# Substitutions in a minibinder against a carrier domain-containing protein

The target is a carrier domain-containing protein from a Rhodospirillaceae bacterium.

Target sequence: MTRDEIDQIIQEVFSDLFDLPPNSITSQTSPDTLLEWDSLAHVQLVASFEEKIGVTISAENQVEMLNVELIGDILHDLKSQNT

Starting binder: MTFRELLRRFERQLREFARDHRGHLDRADRRRLHRLVVLVFVEARAILAAAGEPELVDAAIREILDAVEEELPDTDYVRDQVARSRRRVAAAAQ

In silico complex, binder last:
């Protein structure tokens, strides 16, 4: 799975959960800039990423998903480890 | 570890957090709180799944949110975050 495919999935998951227009999310989007991104929404986002990408995300990785760029980095790294 | 033990640890962490912040939360404080609450949600789900009781996760989330509201300073940020999370739990039960 390419980084571009991961980034597109991230856009879809955020748009669906927060009812946002397509491609509204930037790499710098974070709980500081998107107030709907509370702690429970965070867990729901992670569950969606696990399902759509087919990875298991440890508690340590989940708490480090502090903005969209970090989410993409973590997901890409995890998917690469399954090789 | 049981959920009761996890909740007691979380309550201690919240009381320590509250002492350190003197009634307001800056951006870094909000980030720390966000991460702390995410971690306890993740751990609670894992504990209940391992105990064969995943159906109790929603009730556990409500207890965690009650602890946040009880132990932290009564600020607009905390009230808004707890209210939003409670609405998410209620919507998921629909």
């Amino acid at each position: 799975m390419t980084r571009d495919e991961i980034d597109q999935i991230i856009q879809e998951v955020f748009s669906d959960l927060f009812d946002l227009p397509p491609n509204s999310i930037t790499s710098q989007t974070s709980p500081d800039t998107l107030l709907e991104w509370d702690s429970l929404a965070h867990v729901q986002l992670v569950a969606s990423f696990e399902e759509k990408i087919g990875v298991t995300i440890s508690a340590e990785n989940q708490v480090e998903m502090l903005n969209v760029e970090l989410i993409g980095d973590i997901l890409h790294d995890l998917k690469s480890q399954n090789t | 570890m049981t959920f009761r033990e996890l909740l007691r640890r979380f309550e201690r962490q919240l009381r320590e957090f509250a002492r350190d912040h003197r009634g307001h939360l800056d951006r870094a404080d909000r980030r720390r709180l966000h991460r702390l609450v995410v971690l306890v949600f993740v751990e609670a789900r894992a504990i209940l799944a391992a105990a064969g009781e995943p159906e109790l996760v929603d009730a556990a989330i409500r207890e965690i949110l009650d602890a946040v509201e009880e132990e932290l300073p009564d600020t607009d940020y905390v009230r808004d975050q707890v209210a939003r999370s409670r609405r998410r739990v209620a919507a998921a039960a629909q």

All structures and binding outcomes here are computed, not measured.

## Mutant 1: R27->V, R35->H, V38->T

Binder R27 touches target D32, R35 engages target V63, E64 and L66, and V38 rests against target S39, H42 and V63. What happens when all three change?

Result: The calculation disfavors this mutant. Binder V27 and H35 make no lasting contact, while T38 hydrogen-bonds to target S39 but leaves V63. That gain may not repay the lost nonpolar contact and the lost salt bridge to target E64. The starting binder remains the template.

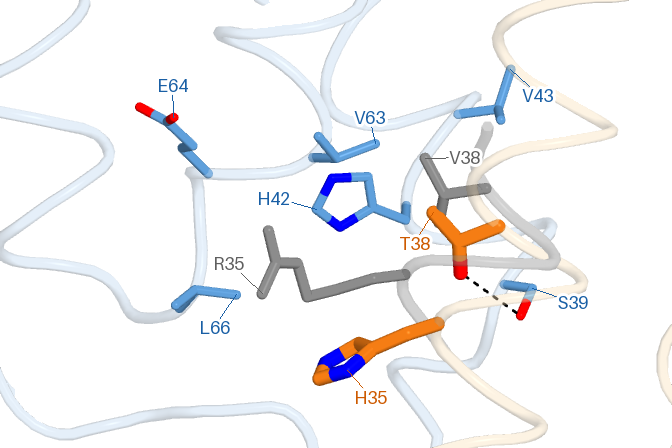
V38->T and R35->H near target S39, V63 and E64, with old side chains gray, new ones orange and target residues blue. These views use one predicted model apiece and draw its polar contacts as dashes; the text goes by what most predictions agree on, which may be fewer bonds.

## Mutant 2: R27->D, L39->F, F41->W

Binder R27 meets target D32, L39 meets target V63, and F41 covers target S39, L40 and V43. Do an acid and bulkier aromatics suit these sites?

Result: The mutant is predicted to bind far worse, with no reliable bound arrangement. Charge repulsion or crowding could be responsible.

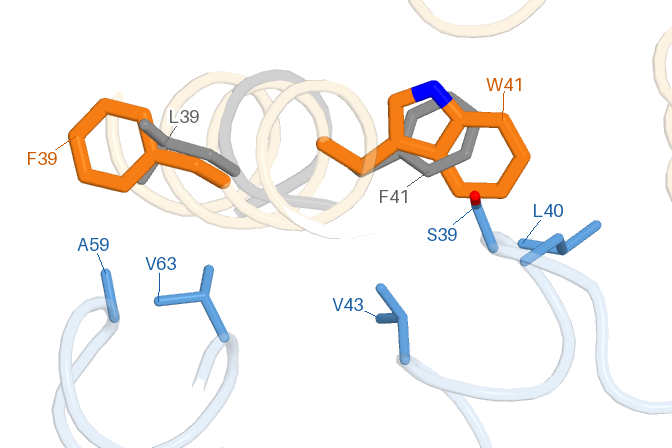
F41->W and L39->F near target L40, V43 and V63.

## Mutant 3: R27->H, V37->L, R88->V

Binder R27 and V37 touch target D32 and S39, respectively. Binder R88 pairs with target D38, hydrogen-bonds to the E36 backbone and contacts L40 and A41. How do the replacements fare?

Result: They underperform in silico. Binder H27 only grazes target D32, L37 keeps target S39, and V88 retains just target L40. Losing arginine's polar contacts is a likely cost.

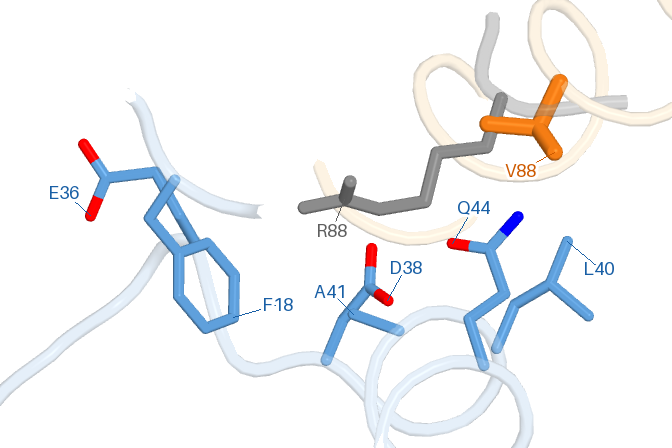
R88->V near target E36, D38 and L40.

## Mutant 4: E43->L, D80->R, R84->G

Binder E43 and D80 have no regular partners, while R84 hydrogen-bonds to the target L35 backbone and touches E36 and D38. What follows from replacing them?

Result: The calculation favors this mutant, which becomes the template. The new residues make little or no contact, but binder Q81 and S85 now engage target D38, and R27 forms a salt bridge with target D32. Removing a long side chain may let its neighbors approach.

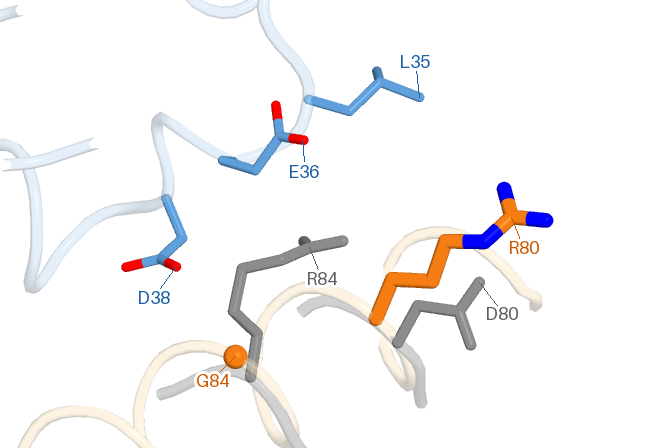
R84->G and D80->R near target L35, E36 and D38.

## Mutant 5: V38->T, F41->W

Binder V38 lies against target S39 and H42, and F41 against target S39, L40 and V43. What do a hydroxyl and a larger ring do here?

Result: By the model, binding is far less likely, and no dependable complex emerges. Both substitutions appeared in earlier losing mutants, suggesting a snug site for nonpolar side chains, though neither is tested alone.

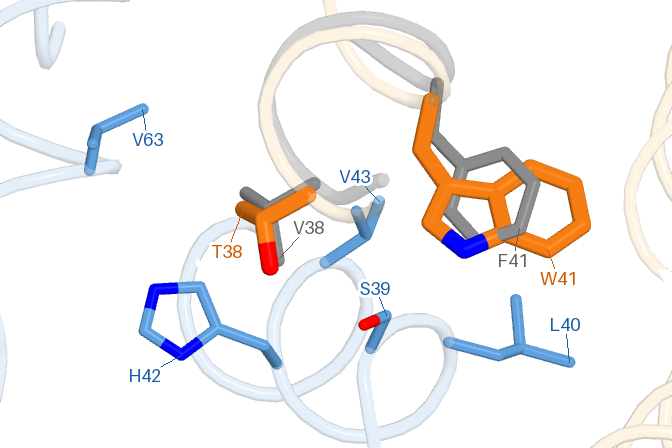
F41->W and V38->T near target S39, L40, H42 and V43.

## Mutant 6: R35->E, L39->H, R45->N

Binder R35 pairs with target E64, L39 contacts target V63, and R45 brushes target V43 and E50. How does this stretch of helix 2 respond?

Result: The change is computed to be strongly unfavorable. Binder E35 and H39 still touch target V63, but the salt bridge disappears and N45 has no partner. An acid near target E64 and a polar ring against V63 are plausible mismatches.

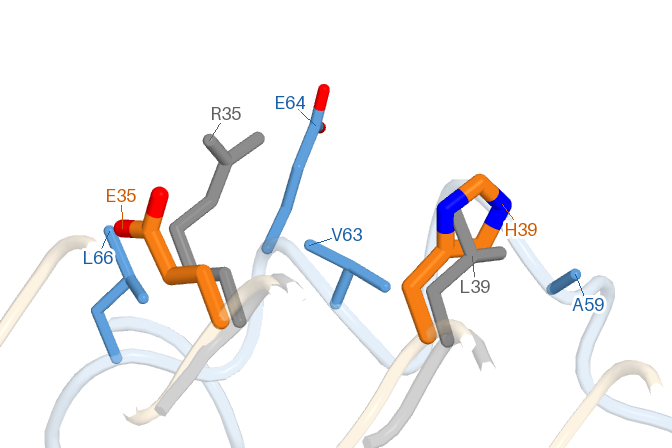
R35->E and L39->H near target V63, E64 and L66.

## Mutant 7: R31->V, Q81->A

Binder R31 pairs with target D32 and touches L66, while binder Q81 contacts target D38. What if both become small and nonpolar?

Result: The mutant underperforms badly in silico. Binder V31 and A81 scarcely reach target L66 and D38, respectively. Binder R30 picks up a salt bridge to target D32, so lost packing may matter more than lost charge.

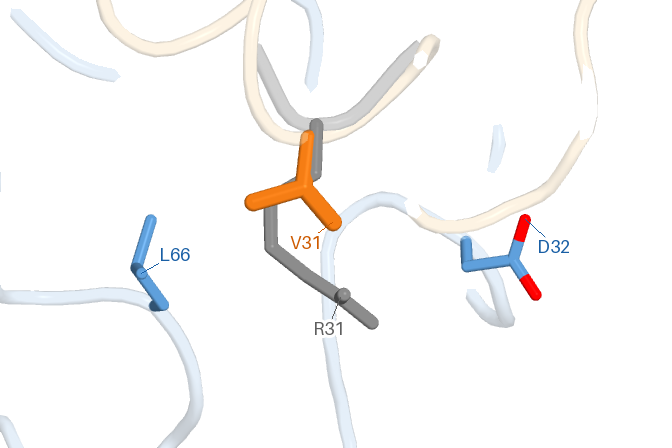
R31->V near target D32 and L66.

## Mutant 8: R31->F, L39->V, R88->K

Binder R31 and R88 form salt bridges with target D32 and D38, respectively, and L39 touches target V63. How do a ring, a shorter branch and a different base compare?

Result: Predicted binding is far worse, and the binder cannot be placed with confidence. Lysine may fail to reproduce arginine's hydrogen bonds, but any of the three could contribute.

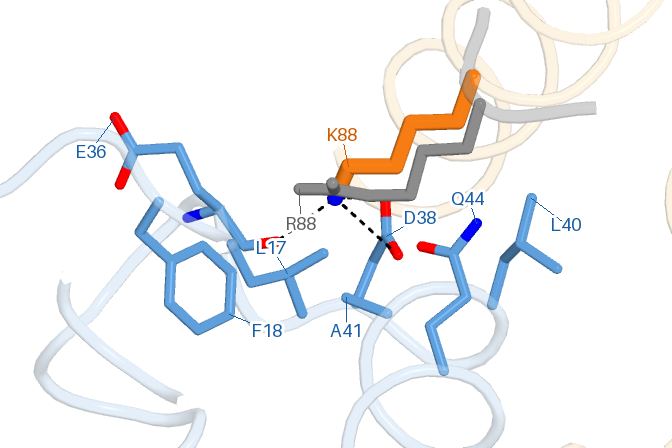
R88->K near target E36, D38 and L40.

## Mutant 9: R31->E, A46->Q

Binder R31 contacts target D32 and L66, whereas binder A46 has no consistent partner. What comes of reversing one's charge and lengthening the other?

Result: This mutant is predicted to bind better and becomes the template. Binder E31 keeps target L66, R30 replaces R27 and R31 in pairing with target D32, and Q46 grazes target A59. Binder R80 reaches target L35, and S85 hydrogen-bonds to the target L40 backbone. Position 31 may need flexible reach more than positive charge.

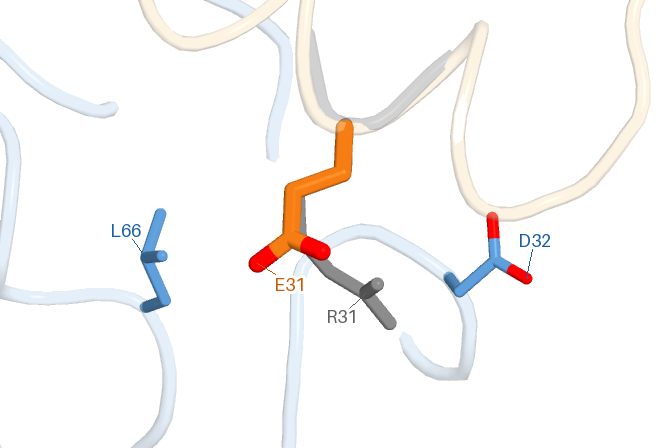
R31->E near target D32 and L66.

## Mutant 10: H34->F, E63->D, G84->R

Binder H34 touches target P31 and hydrogen-bonds to H42. Binder G84 skims target D38, and binder E63 lacks a partner. How does this combination, which restores R84, fare?

Result: It is computed to be unfavorable. Binder F34 contacts more of the target, including W37 and L66, and binder R84 regains its old partners. However, hydrogen bonds to target H42 and L40 vanish, which may outweigh the broader contact.

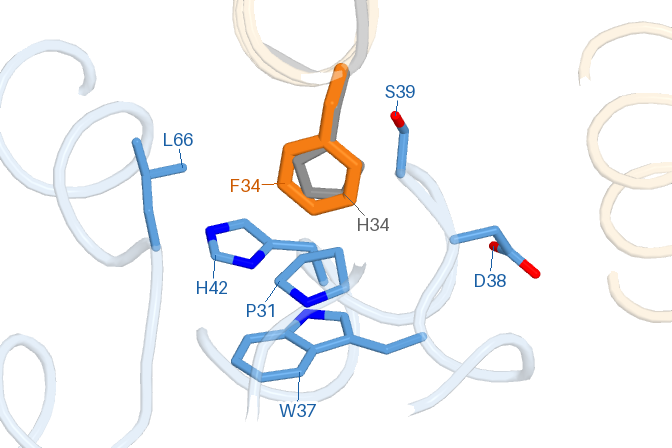
H34->F near target P31, W37 and H42.

## Mutant 11: V40->A, R45->A, D76->P

Of these binder residues, only R45 regularly touches the target, at V43. What do two alanines and a proline bring?

Result: The mutant outperforms the template in silico and replaces it. None of the new residues holds a target contact, so the interface does not explain the gain. An effect on the binder's own fold is possible.

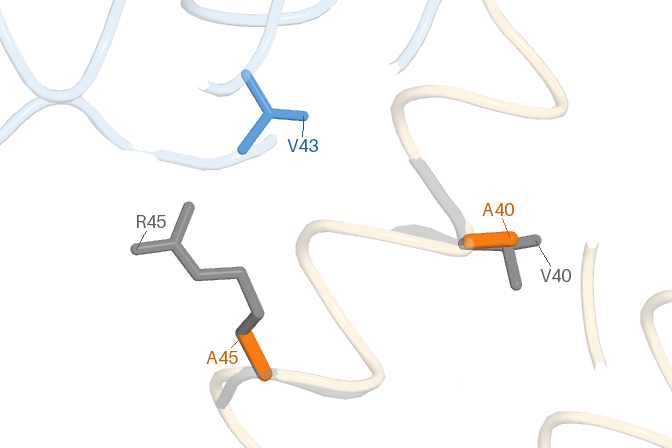
R45->A and V40->A, shown with target V43.

## Mutant 12: E11->R, P73->R, V89->N

Binder E11 and P73 do not engage the target, and V89 only brushes target L40. Do these peripheral substitutions matter?

Result: The model makes this mutant less likely to bind. Binder N89 settles against target L40, while S85 loses its hydrogen bond to that residue's backbone, a possible cause.

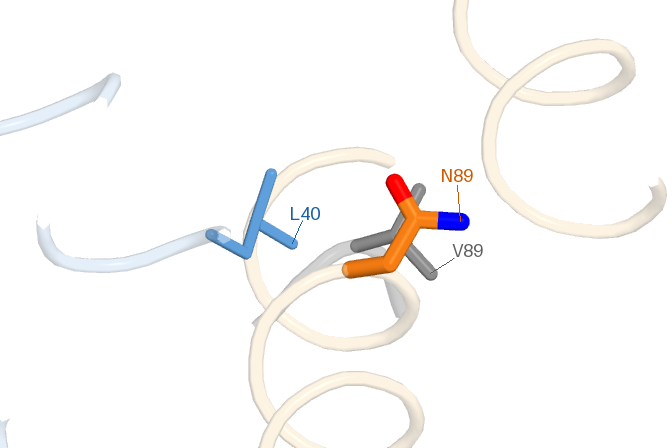
V89->N near target L40.

## Mutant 13: E16->R, F17->L, V68->T

Binder E16 and F17 in helix 1 and V68 in helix 3 have no persistent target contacts. What does changing them do?

Result: Predicted binding is about the same, and the template stays. The replacements also lie outside the interface, which probably explains the tie.

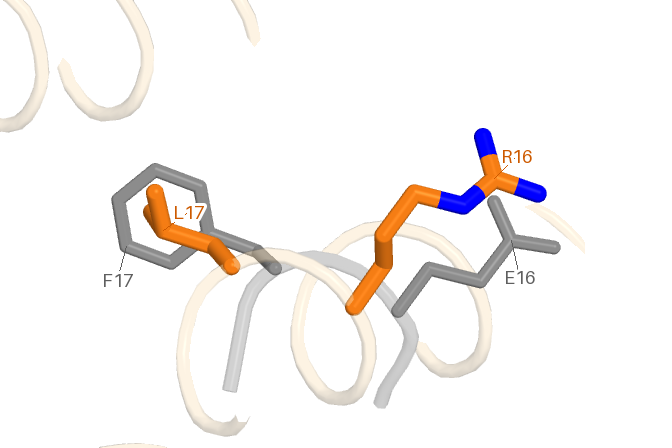
E16->R and F17->L, with no target residue close enough to draw.

## Mutant 14: T75->D, V89->N

Binder T75 sits in a loop without a target partner, and V89 grazes target L40. How does asparagine fare in this company?

Result: The calculation is roughly indifferent, so neither substitution is kept. Binder D75 finds no partner, and N89 again contacts target L40. This suggests N89 alone does not explain mutant 12's decline.

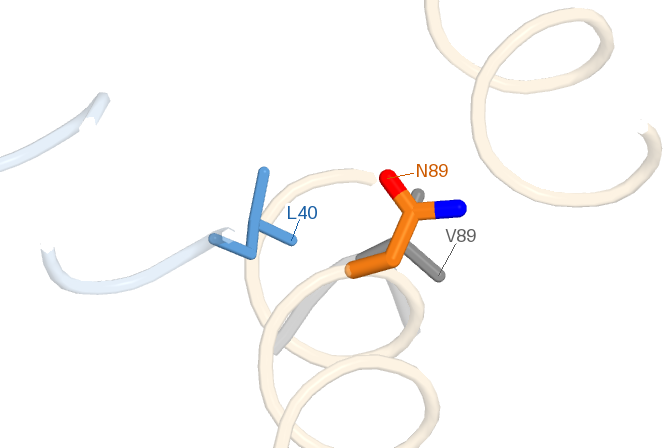
V89->N beside target L40.

## Mutant 15: H34->K, L43->Y, Q46->E

Binder H34 touches target P31 and hydrogen-bonds to S39 and H42, while binder L43 and Q46 skim target A59. What happens with lysine, tyrosine and glutamate?

Result: The calculation strongly disfavors them. Binder Y43 rests on target A59, E46 disengages, and K34 keeps only its packing against target H42. As in mutant 10, losing histidine's hydrogen bonding may be costly.

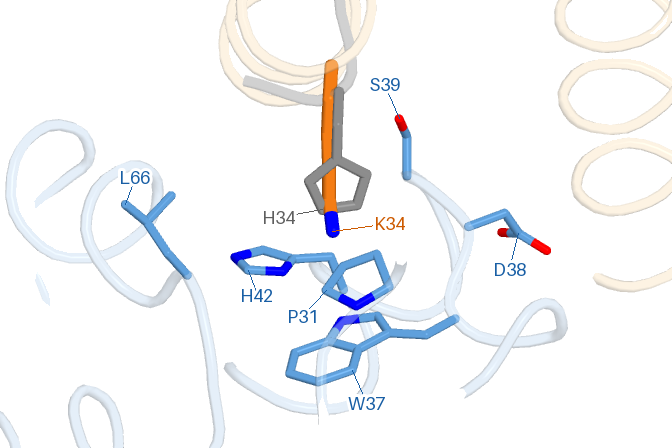
H34->K near target P31, S39 and H42.

## Mutant 16: R35->Q, L43->G, S85->T

Binder R35 pairs with target E64, L43 brushes target A59, and S85 hydrogen-bonds to target D38 and L40. How do these replacements compare?

Result: The mutant is predicted to bind much worse. Binder Q35 hydrogen-bonds to the target V63 backbone but lacks the salt bridge, and G43 makes no contact. Binder T85 touches target L40 without either hydrogen bond, and V42 leaves target A59 and Q62. These losses probably add up.

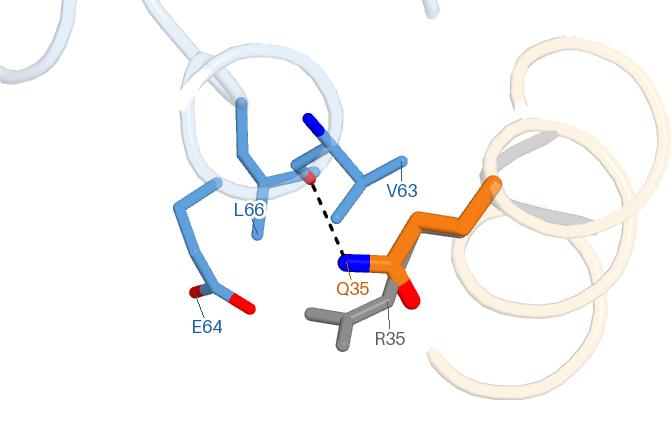
R35->Q near target V63, E64 and L66.

## What does this target want?

The best design is mutant 11, predicted to bind far better than the start. It carries R31->E, V40->A, E43->L, R45->A, A46->Q, D76->P, D80->R and R84->G.

Final binder: MTFRELLRRFERQLREFARDHRGHLDRADRERLHRLVVLAFVLAAQILAAAGEPELVDAAIREILDAVEEELPDTPYVRRQVAGSRRRVAAAAQ

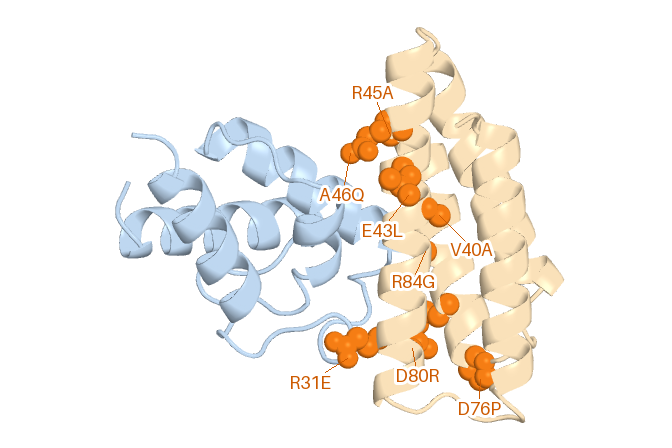
The final complex, with the target pale blue, the binder pale orange and side chains that differ from the start as orange spheres.

Because substitutions came in groups, preferences at single positions are inferences. On binder helix 2, the predictions favor a nonpolar face of V38, L39, F41 and V42 against target L40, H42, V43, A59 and V63. Beside it, they favor binder H34 hydrogen-bonding to target S39 and H42, and a flexible residue at 31 reaching target L66. Arginines at binder 27 and 30 suit target D32, and another at 35 suits target E64.

On binder helix 4, the predictions favor Q81, S85 and R88 gathered around target D38 and L40, with glycine at 84. They disfavor designs that enlarge the nonpolar face's side chains or make them polar, replace binder H34, R35 or R88, or trade the hydrogen bonds of S85 for more packing.